# A helical minibinder against a bacterial chromosome partitioning protein

The target, a bacterial chromosome partitioning protein: MSIVLVGGEKGGTGKTTLATNMAALLALEGKDVLLIDTDRQGTASFWAAVREEAEVEPRIASVQKFGKGLAGQVQDLANRYDEVIIDAGGRDSMELRYALGVCDRAYVPVQPFQFDIWTIRQMDELVSMAKGFNPKLQASIVLNRVSTNPVVREDKETREFFAGEGFEHLSIMEPILHERISFRKSARDGLSVTEWKQDKKASAEMNQFFREIYCG

The starting binder: MDEKEQEKVRRLKKQFAFQIKSFVARLGTIVQEAIEDGDFEDALELMKEVSEEQLEGLISGAEQLMEELR

Structure prediction before any mutation:
């Protein structure tokens, strides 16, 4: 059993795409998974509702949770599920801070084309503070929405820039996820890209990310 | 500025220039993939979203660079 956080301070990074796809892959492995949506926009909850209406199996349990009691609620719920995924983030999110206090691992999606070093530094500082009362916490950056254009080496450039900044608590993981329309199309049907089955590259990338988190 | 600050500014300038190059290349890639897939409506939506996000990122990057050069 583990509690995994997907999120960060910056919006639009694809956190919900990662969270929903991981939840689906866990469910496909026969795990009882809980997806906790802490975003007031409710994007993960909407995805789960579309999935339920479409009668897609396996079903994925989801709840929205907010507020100061979030960490305690997550800990209580974690005893009842095999895996918990928390979708948290956005500017000045208290839910992100609460989730960092309780999760085992945090995965922070970063998109190279929308670089914002101050947001990454804020995230590094949040992880540092959270380790003070959650010392088991491990946090990683995943490069997401990477360009497929071979002329632009977004992953290489971003990794080099990150290394030069000297962040203490964040490291960039090896798997990357590219910008692909299939993530949007699958989400409209309440599916993971793997269940949608029409983009082998997207499926392979998502599976590599999943294995790094749950099988490594 | 000391040498550490000068090097940080050089890296920020390089990243800002890279964002511009990436923006242009990314738009071209979206169009090319739409032609190959025949899915122009989704490609147009993606272009609009990426353009808005890229402009936000470029403005933020320019603000950071200007702050470092003050």
């Amino acid at each position: 059993m583990s509690i995994v956080l997907v999120g960060g301070e910056k919006g639009g990074t694809g956190k919900t795409t990662l969270a929903t796809n991981m939840a689906a892959l866990l469910a496909l492995e026969g795990k009882d998974v809980l997806l906790i949506d802490t975003d007031r926009q409710g994007t993960a909850s909407f995805w789960a509702a579309v999935r339920e209406e479409a009668e897609v199996e396996p079903r994925i349990a989801s709840v929205q949770k907010f507020g100061k009691g979030l960490a305690g609620q997550v800990q209580d719920l974690a005893n009842r599920y095999d895996e918990v995924i928390i979708d948290a983030g956005g500017r000045d999110s208290m839910e992100l801070r609460y989730a960092l206090g309780v999760c085992d691992r945090a995965y922070v999606p970063v998109q190279p084309f929308q670089f914002d070093i101050w947001t990454i530094r804020q995230m590094d500082e949040l992880v540092s503070m959270a380790k003070g009362f959650n010392p088991k916490l491990q946090a990683s950056i995943v490069l997401n929405r990477v360009s497929t254009n071979p002329v632009v080496r977004e992953d290489k450039e971003t990794r080099e820039f990150f290394a030069g900044e000297g962040f203490e608590h964040l490291s960039i993981m090896e798997p990357i996820l590219h910008e692909r329309i299939s993530f949007r199309k699958s989400a409209r049907d309440g599916l993971s890209v793997t269940e949608w089955k029409q983009d082998k590259k997207a499926s392979a990338e998502m599976n590599q990310f999943f294995r790094e988190i749950y099988c490594g | 500025m000391d040498e550490k600050e000068q090097e940080k500014v050089r890296r920020l300038k390089k990243q800002f220039a890279f964002q511009i190059k990436s923006f242009v290349a990314r738009l071209g890639t979206i169009v090319q993939e739409a032609i190959e897939d025949g899915d122009f409506e989704d490609a147009l939506e993606l272009m609009k979203e990426v353009s808005e996000e890229q402009l936000e990122g470029l403005i933020s990057g320019a603000e950071q660079l200007m702050e470092e050069l003050r």

The binder began by laying two helices across the target's F113–W118 stretch. Helix 1 also ran past the target's R145–N149 loop and the helix bearing E154 and F161, while acidic residues on helix 2 faced the target's R184 and R188.

All structures and outcomes here were computed, with each effect taken from a comparison of predicted interfaces, and none was measured. Each design was compared with its parent, the best design up to that point. All mutations were in the binder, and residues numbered above 100 belong to the target.

## Helix 1 and the central site

The Q15→I/E33→Q variant was predicted to bind about as well as the starting design, which remained the parent. On helix 1, I15 kept the glutamine's packing against the target's F115 and F161 and added I117, while Q33 gave up a hydrogen bond to T148. A hydrophobic gain may have offset a polar loss.

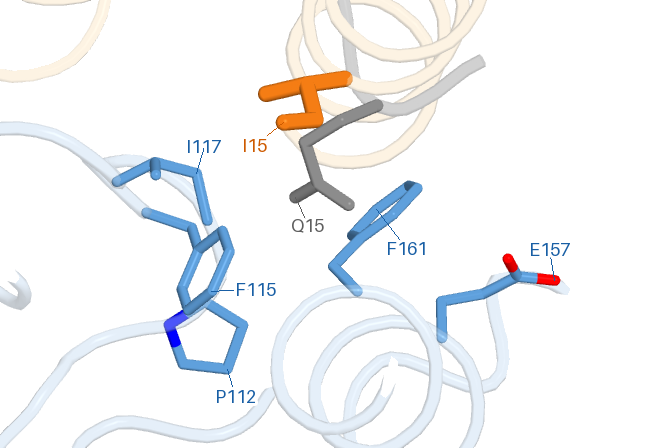
Q15→I near target F115, I117 and F161, with the old side chain gray, the new one orange and target residues blue. Only one of the repeated predictions is pictured each time, with dashes for its possible hydrogen bonds; a bond that most other predictions lack is treated as absent in the text.

Engineered into the parent, F18→I/L46→K loosened predicted binding, and the complex could not be modelled reliably. F18 on helix 1 had lain against the target's E154 and E157, and L46 on helix 2 against E179. Losing the broad ring or charging a packing position could each have been responsible.

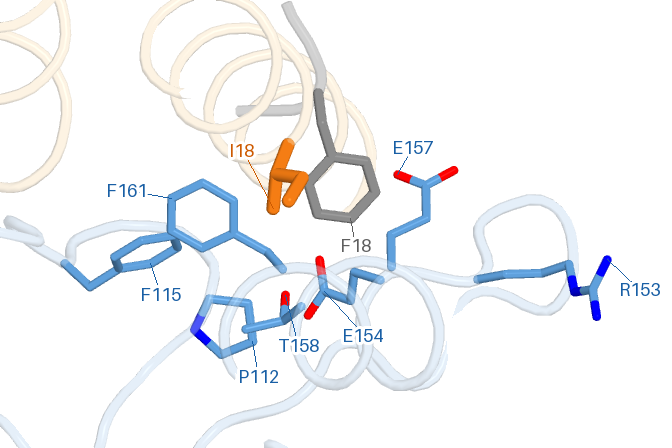
F18→I among target P112, E154, E157 and F161.

R26→T/E33→Q/E53→H raised predicted affinity and became the parent. Mid-helix 1, R26 had formed salt bridges with the target's E154 and E179; the smaller T26 simply packed against F113 and E179. Q33 traded T148 for hydrogen bonds to the backbone of E179 and I181. On helix 2, H53 lost the salt bridge to R145, kept its backbone bond to Q114 and touched the target's G12. Q33 had made no such bonds alongside I15, so the helices had probably reseated, and no single mutation could be credited.

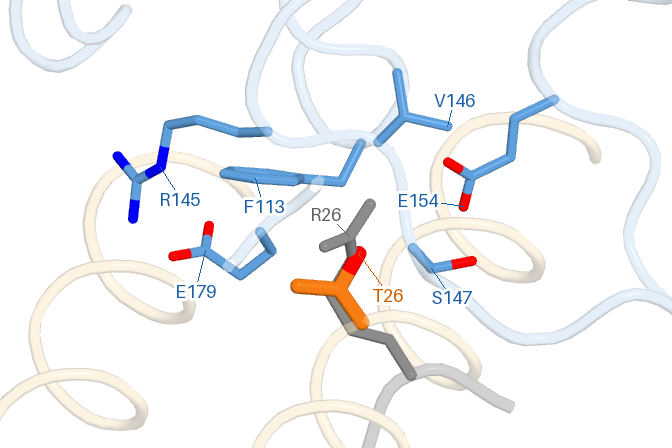
R26→T beside target F113, E154 and E179.

The K21→H/E45→D/E68→K variant was predicted to bind far worse, with no dependable placement on the target. K21 on helix 1 had packed on the target's V152 and paired with E157, which a shorter, mostly neutral histidine would struggle to do. On helix 2, E68 had packed and hydrogen-bonded with W118, whereas E45 only grazed R184, making the changes at 21 and 68 the likelier culprits.

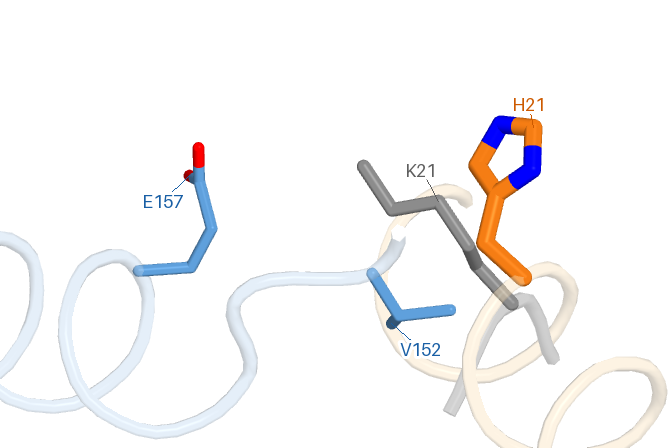
K21→H near target V152 and E157.

Introducing S22→A/A25→L/E68→D greatly weakened modelled binding and left the pose uncertain. S22 had nestled among the target's P112, F113 and E154, hydrogen-bonding to E154 and the F113 backbone, and alanine has no hydroxyl to offer. Leucine may also have crowded V152, where A25 had rested, and aspartate may have fallen short of W118.

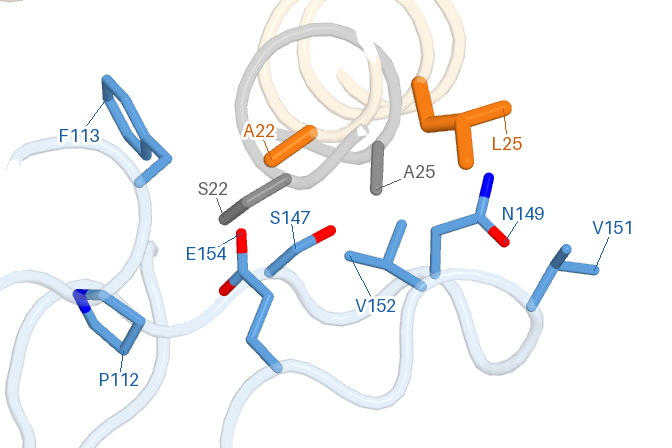
S22→A and A25→L near target P112, F113, V152 and E154.

T29→H alone lowered predicted affinity sharply, and no convincing complex emerged. This helix 1 threonine had packed against the target's S147 and T148 and hydrogen-bonded to both the backbone and side chain of T148. An imidazole was probably too large to reproduce that close fit.

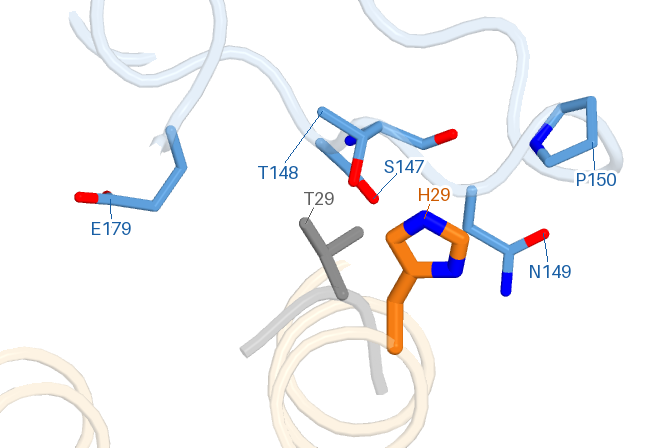
T29→H against the target's S147–P150 loop.

## Around the target's W118

The Q64→G variant was predicted to bind better and was carried forward. Late in helix 2, Q64 had packed on the target's W118, which glycine hardly reached, and the binder's S60 gained a hydrogen bond to T119. Although glycine usually costs helix stability, removing the side chain may have let this end settle more favorably.

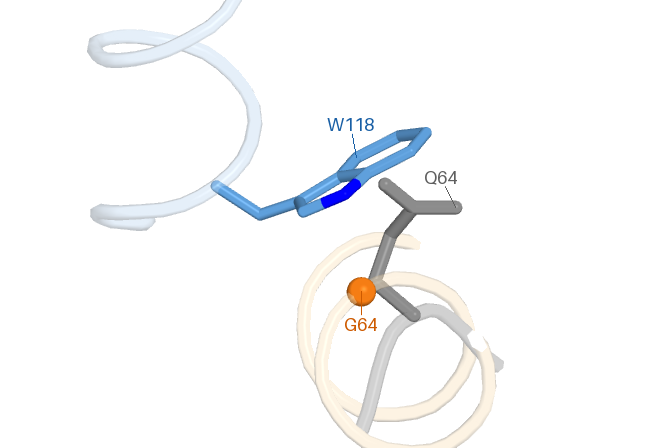
Q64→G beside target W118.

In the new parent, G64→M greatly loosened predicted binding. Methionine restored packing on the target's W118, but the binder's S60 lost its hydrogen bonds to D116 and T119. With glycine ahead of both glutamine and methionine, a long side chain here seemed to hold the helix away from its partners.

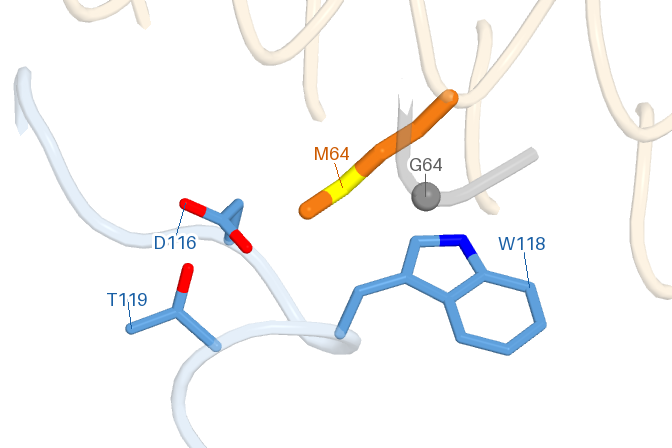
G64→M near target D116, W118 and T119.

## Helix 2 and the charged rim

V50→A/E67→K, both on helix 2, lowered computed affinity and was set aside. V50 had packed on the target's F113, and alanine no longer did. Position 67 made no lasting contact with either charge, so the lost packing was the simpler explanation, though it was not tested alone.

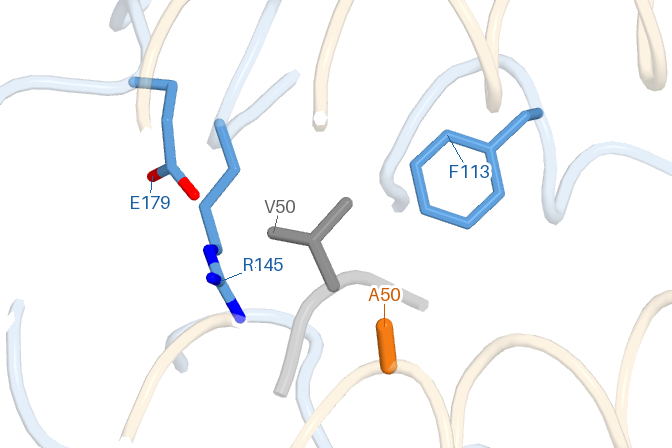
V50→A near target F113, R145 and E179.

The R11→K/D42→T variant was predicted to bind better and became the parent. Early in helix 1, K11 kept the salt bridge to the target's E165 and added packing on I117. On helix 2, T42 exchanged aspartate's salt bridge with R188 for a hydrogen bond, and extended its packing from I181 to R184 and R188. Threonine's methyl group may suit the aliphatic stems of these arginines, but either mutation could have supplied the gain.

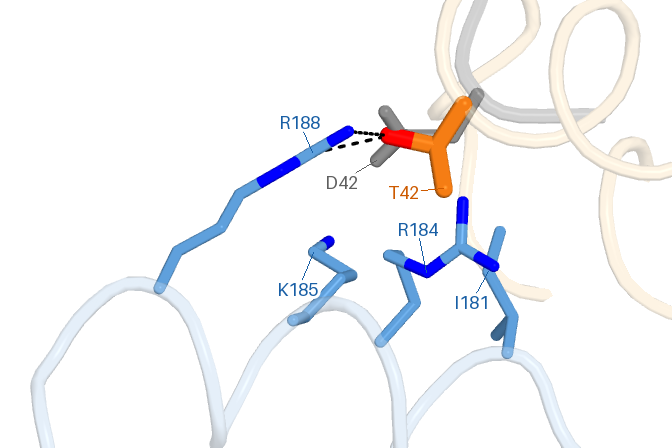
D42→T among target I181, R184, K185 and R188.

## The flanks of the F113–W118 stretch

Adding Q19→L/I30→K/L65→E severely weakened predicted binding, with no trustworthy pose. On helix 1, Q19 had hydrogen-bonded to the target's F115 backbone, which a leucine side chain cannot do, and I30 had packed on E179. L65 on helix 2 had leaned on W118. The design thus removed a polar anchor while putting charges at hydrophobic contacts.

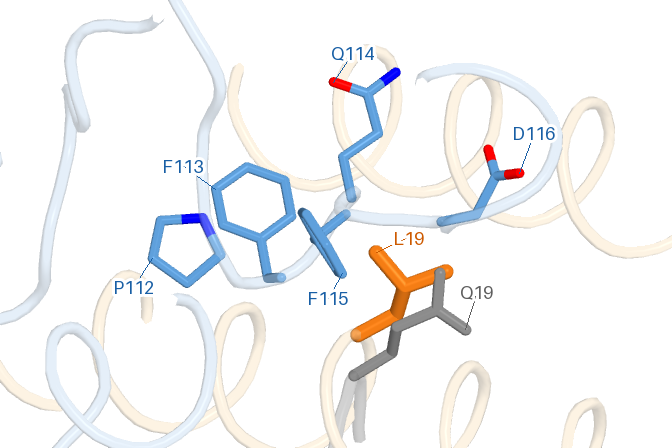
Q19→L, overlaid on the parent's pose, beside target P112–D116.

K14→A left predicted affinity essentially unchanged, and the parent was kept. Alanine at this helix 1 position still packed against the target's F161, suggesting that the lysine's length and charge contributed little.

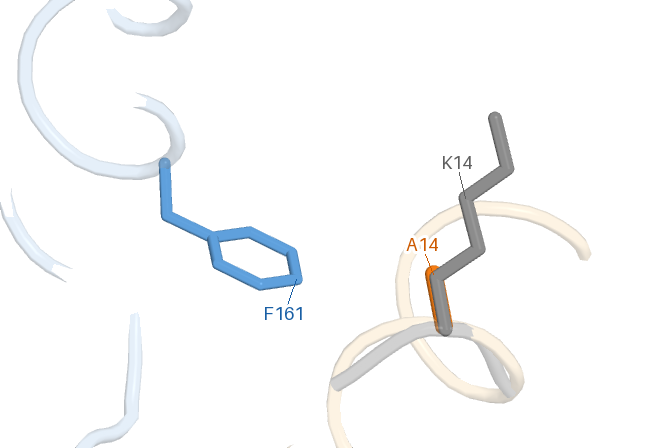
K14→A beside target F161.

The K11→R/F23→D variant was predicted to bind much worse and could not be placed with confidence. K11 had contacted the target's I117 and E165, but arginine had paired with E165 in earlier parents, so suspicion fell on D23. F23 only brushed the target's F113, and a charge there may have disturbed the binder's own helix packing.

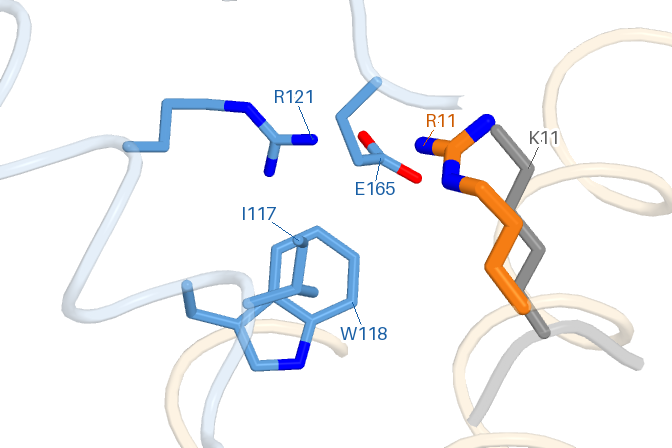
K11→R near target I117, R121 and E165.

Built into the parent, F23→S/G61→S markedly loosened modelled binding. Both serines actually made closer contact than their predecessors, S23 with the target's F113 and S61, on helix 2, with W118. However, the binder's S22 lost its packing on P112, T26 on F113 and T29 on S147. Losing the ring or adding bulk at 61 may have shifted helix 1.

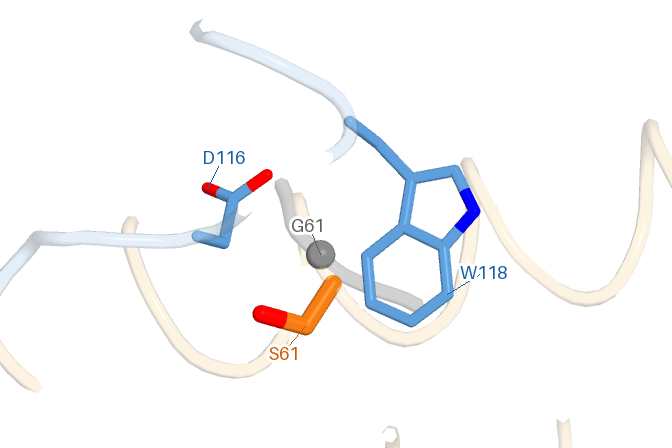
G61→S near target D116 and W118.

## Contacts with the target's loops

T29→L/L46→V/H53→W lowered predicted affinity substantially. L29 packed on the target's T148 and N149 without threonine's hydrogen bonds, and V46 touched R184 in place of I181. W53 still lay on the target's G11 and G12, but lost the bonds that H53 had made to the G11 backbone and Q114. Hydrophobic bulk seemed a poor substitute for hydrogen bonds to these loops.

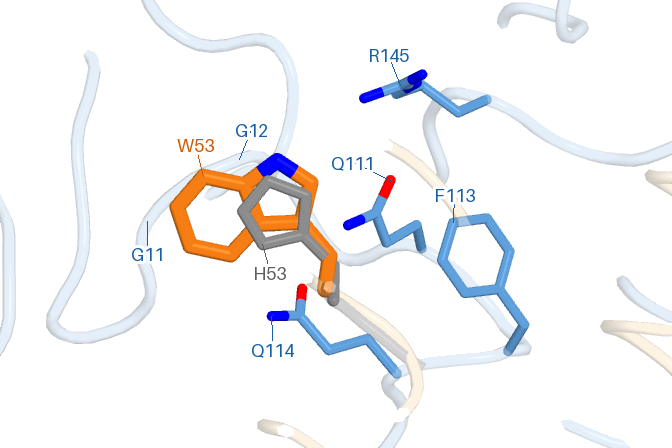
H53→W near target G11, G12 and Q114.

The E49→K/S60→N variant, altered only on helix 2, was predicted to bind far worse, and its position on the target was unresolved. E49 had formed a salt bridge with the target's R184, which lysine would be expected to repel. S60 had hydrogen-bonded to the target's K10 and D116, where asparagine may have been too long.

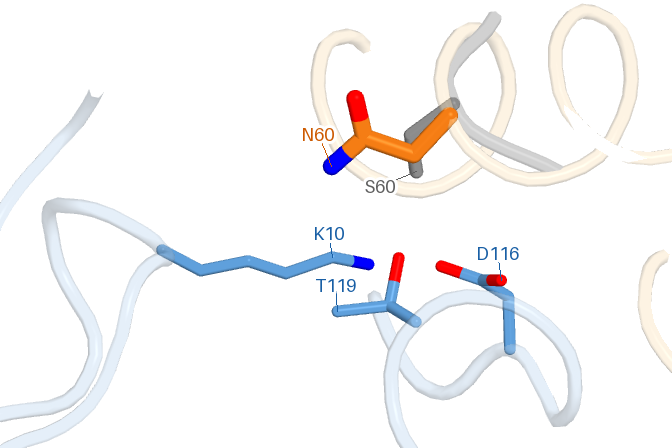
S60→N, overlaid on the parent's pose, near target K10, D116 and T119.

S22→R/T29→Q/E49→R strongly weakened predicted binding and gave no credible pose. Larger side chains replaced the hydroxyls that had bonded S22 to the target's F113 and E154, and T29 to T148, while R49 put a positive charge opposite R184. Crowding and repulsion were both plausible causes.

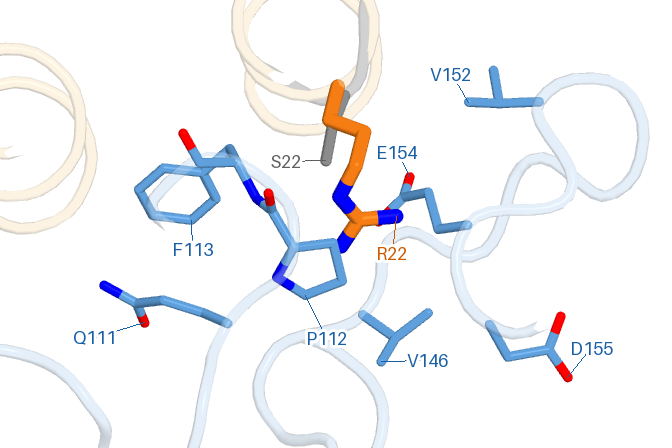
S22→R, overlaid on the parent's pose, among target P112, F113 and E154.

## What the target wants

The best design carried R11→K/R26→T/E33→Q/D42→T/E53→H/Q64→G. It was predicted to bind far better than the start, with a confidently modelled interface.

Its sequence: MDEKEQEKVRKLKKQFAFQIKSFVATLGTIVQQAIEDGDFETALELMKEVSEHQLEGLISGAEGLMEELR

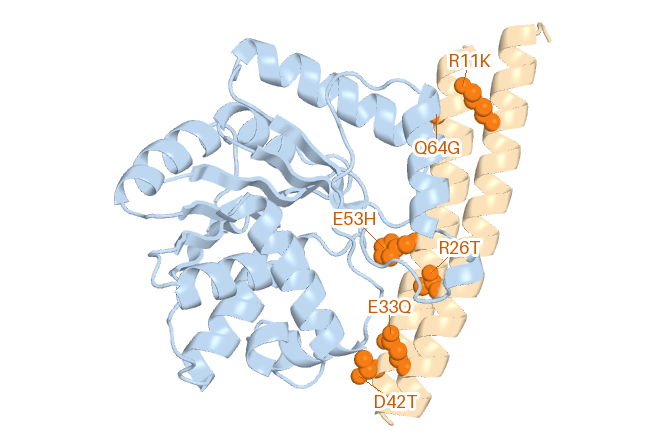
The final complex, with the target pale blue, the binder pale orange and side chains that differ from the start as orange spheres.

The predictions favored small hydroxyl residues where the binder met the target's loops: S22 at F113 and E154, T29 at T148, and S60 at the target's K10 and D116. They also favored hydrogen bonds to the target's backbone from Q19, Q33 and H53. Packing came from F18 near F161, T26 and V50 on F113, and L46 on I181. Around the rim, the preferred design set K11 and K21 against the target's E165 and E157, and E49 and T42 against R184 and R188. Position 14 tolerated alanine.

The predictions argued against bulk at 22, 29 and 64, replacing F23 with a small polar residue, and positive charge at 49. The evidence was firmest at 29 and 64, which were mutated alone; most of the other preferences were inferred from combined mutations.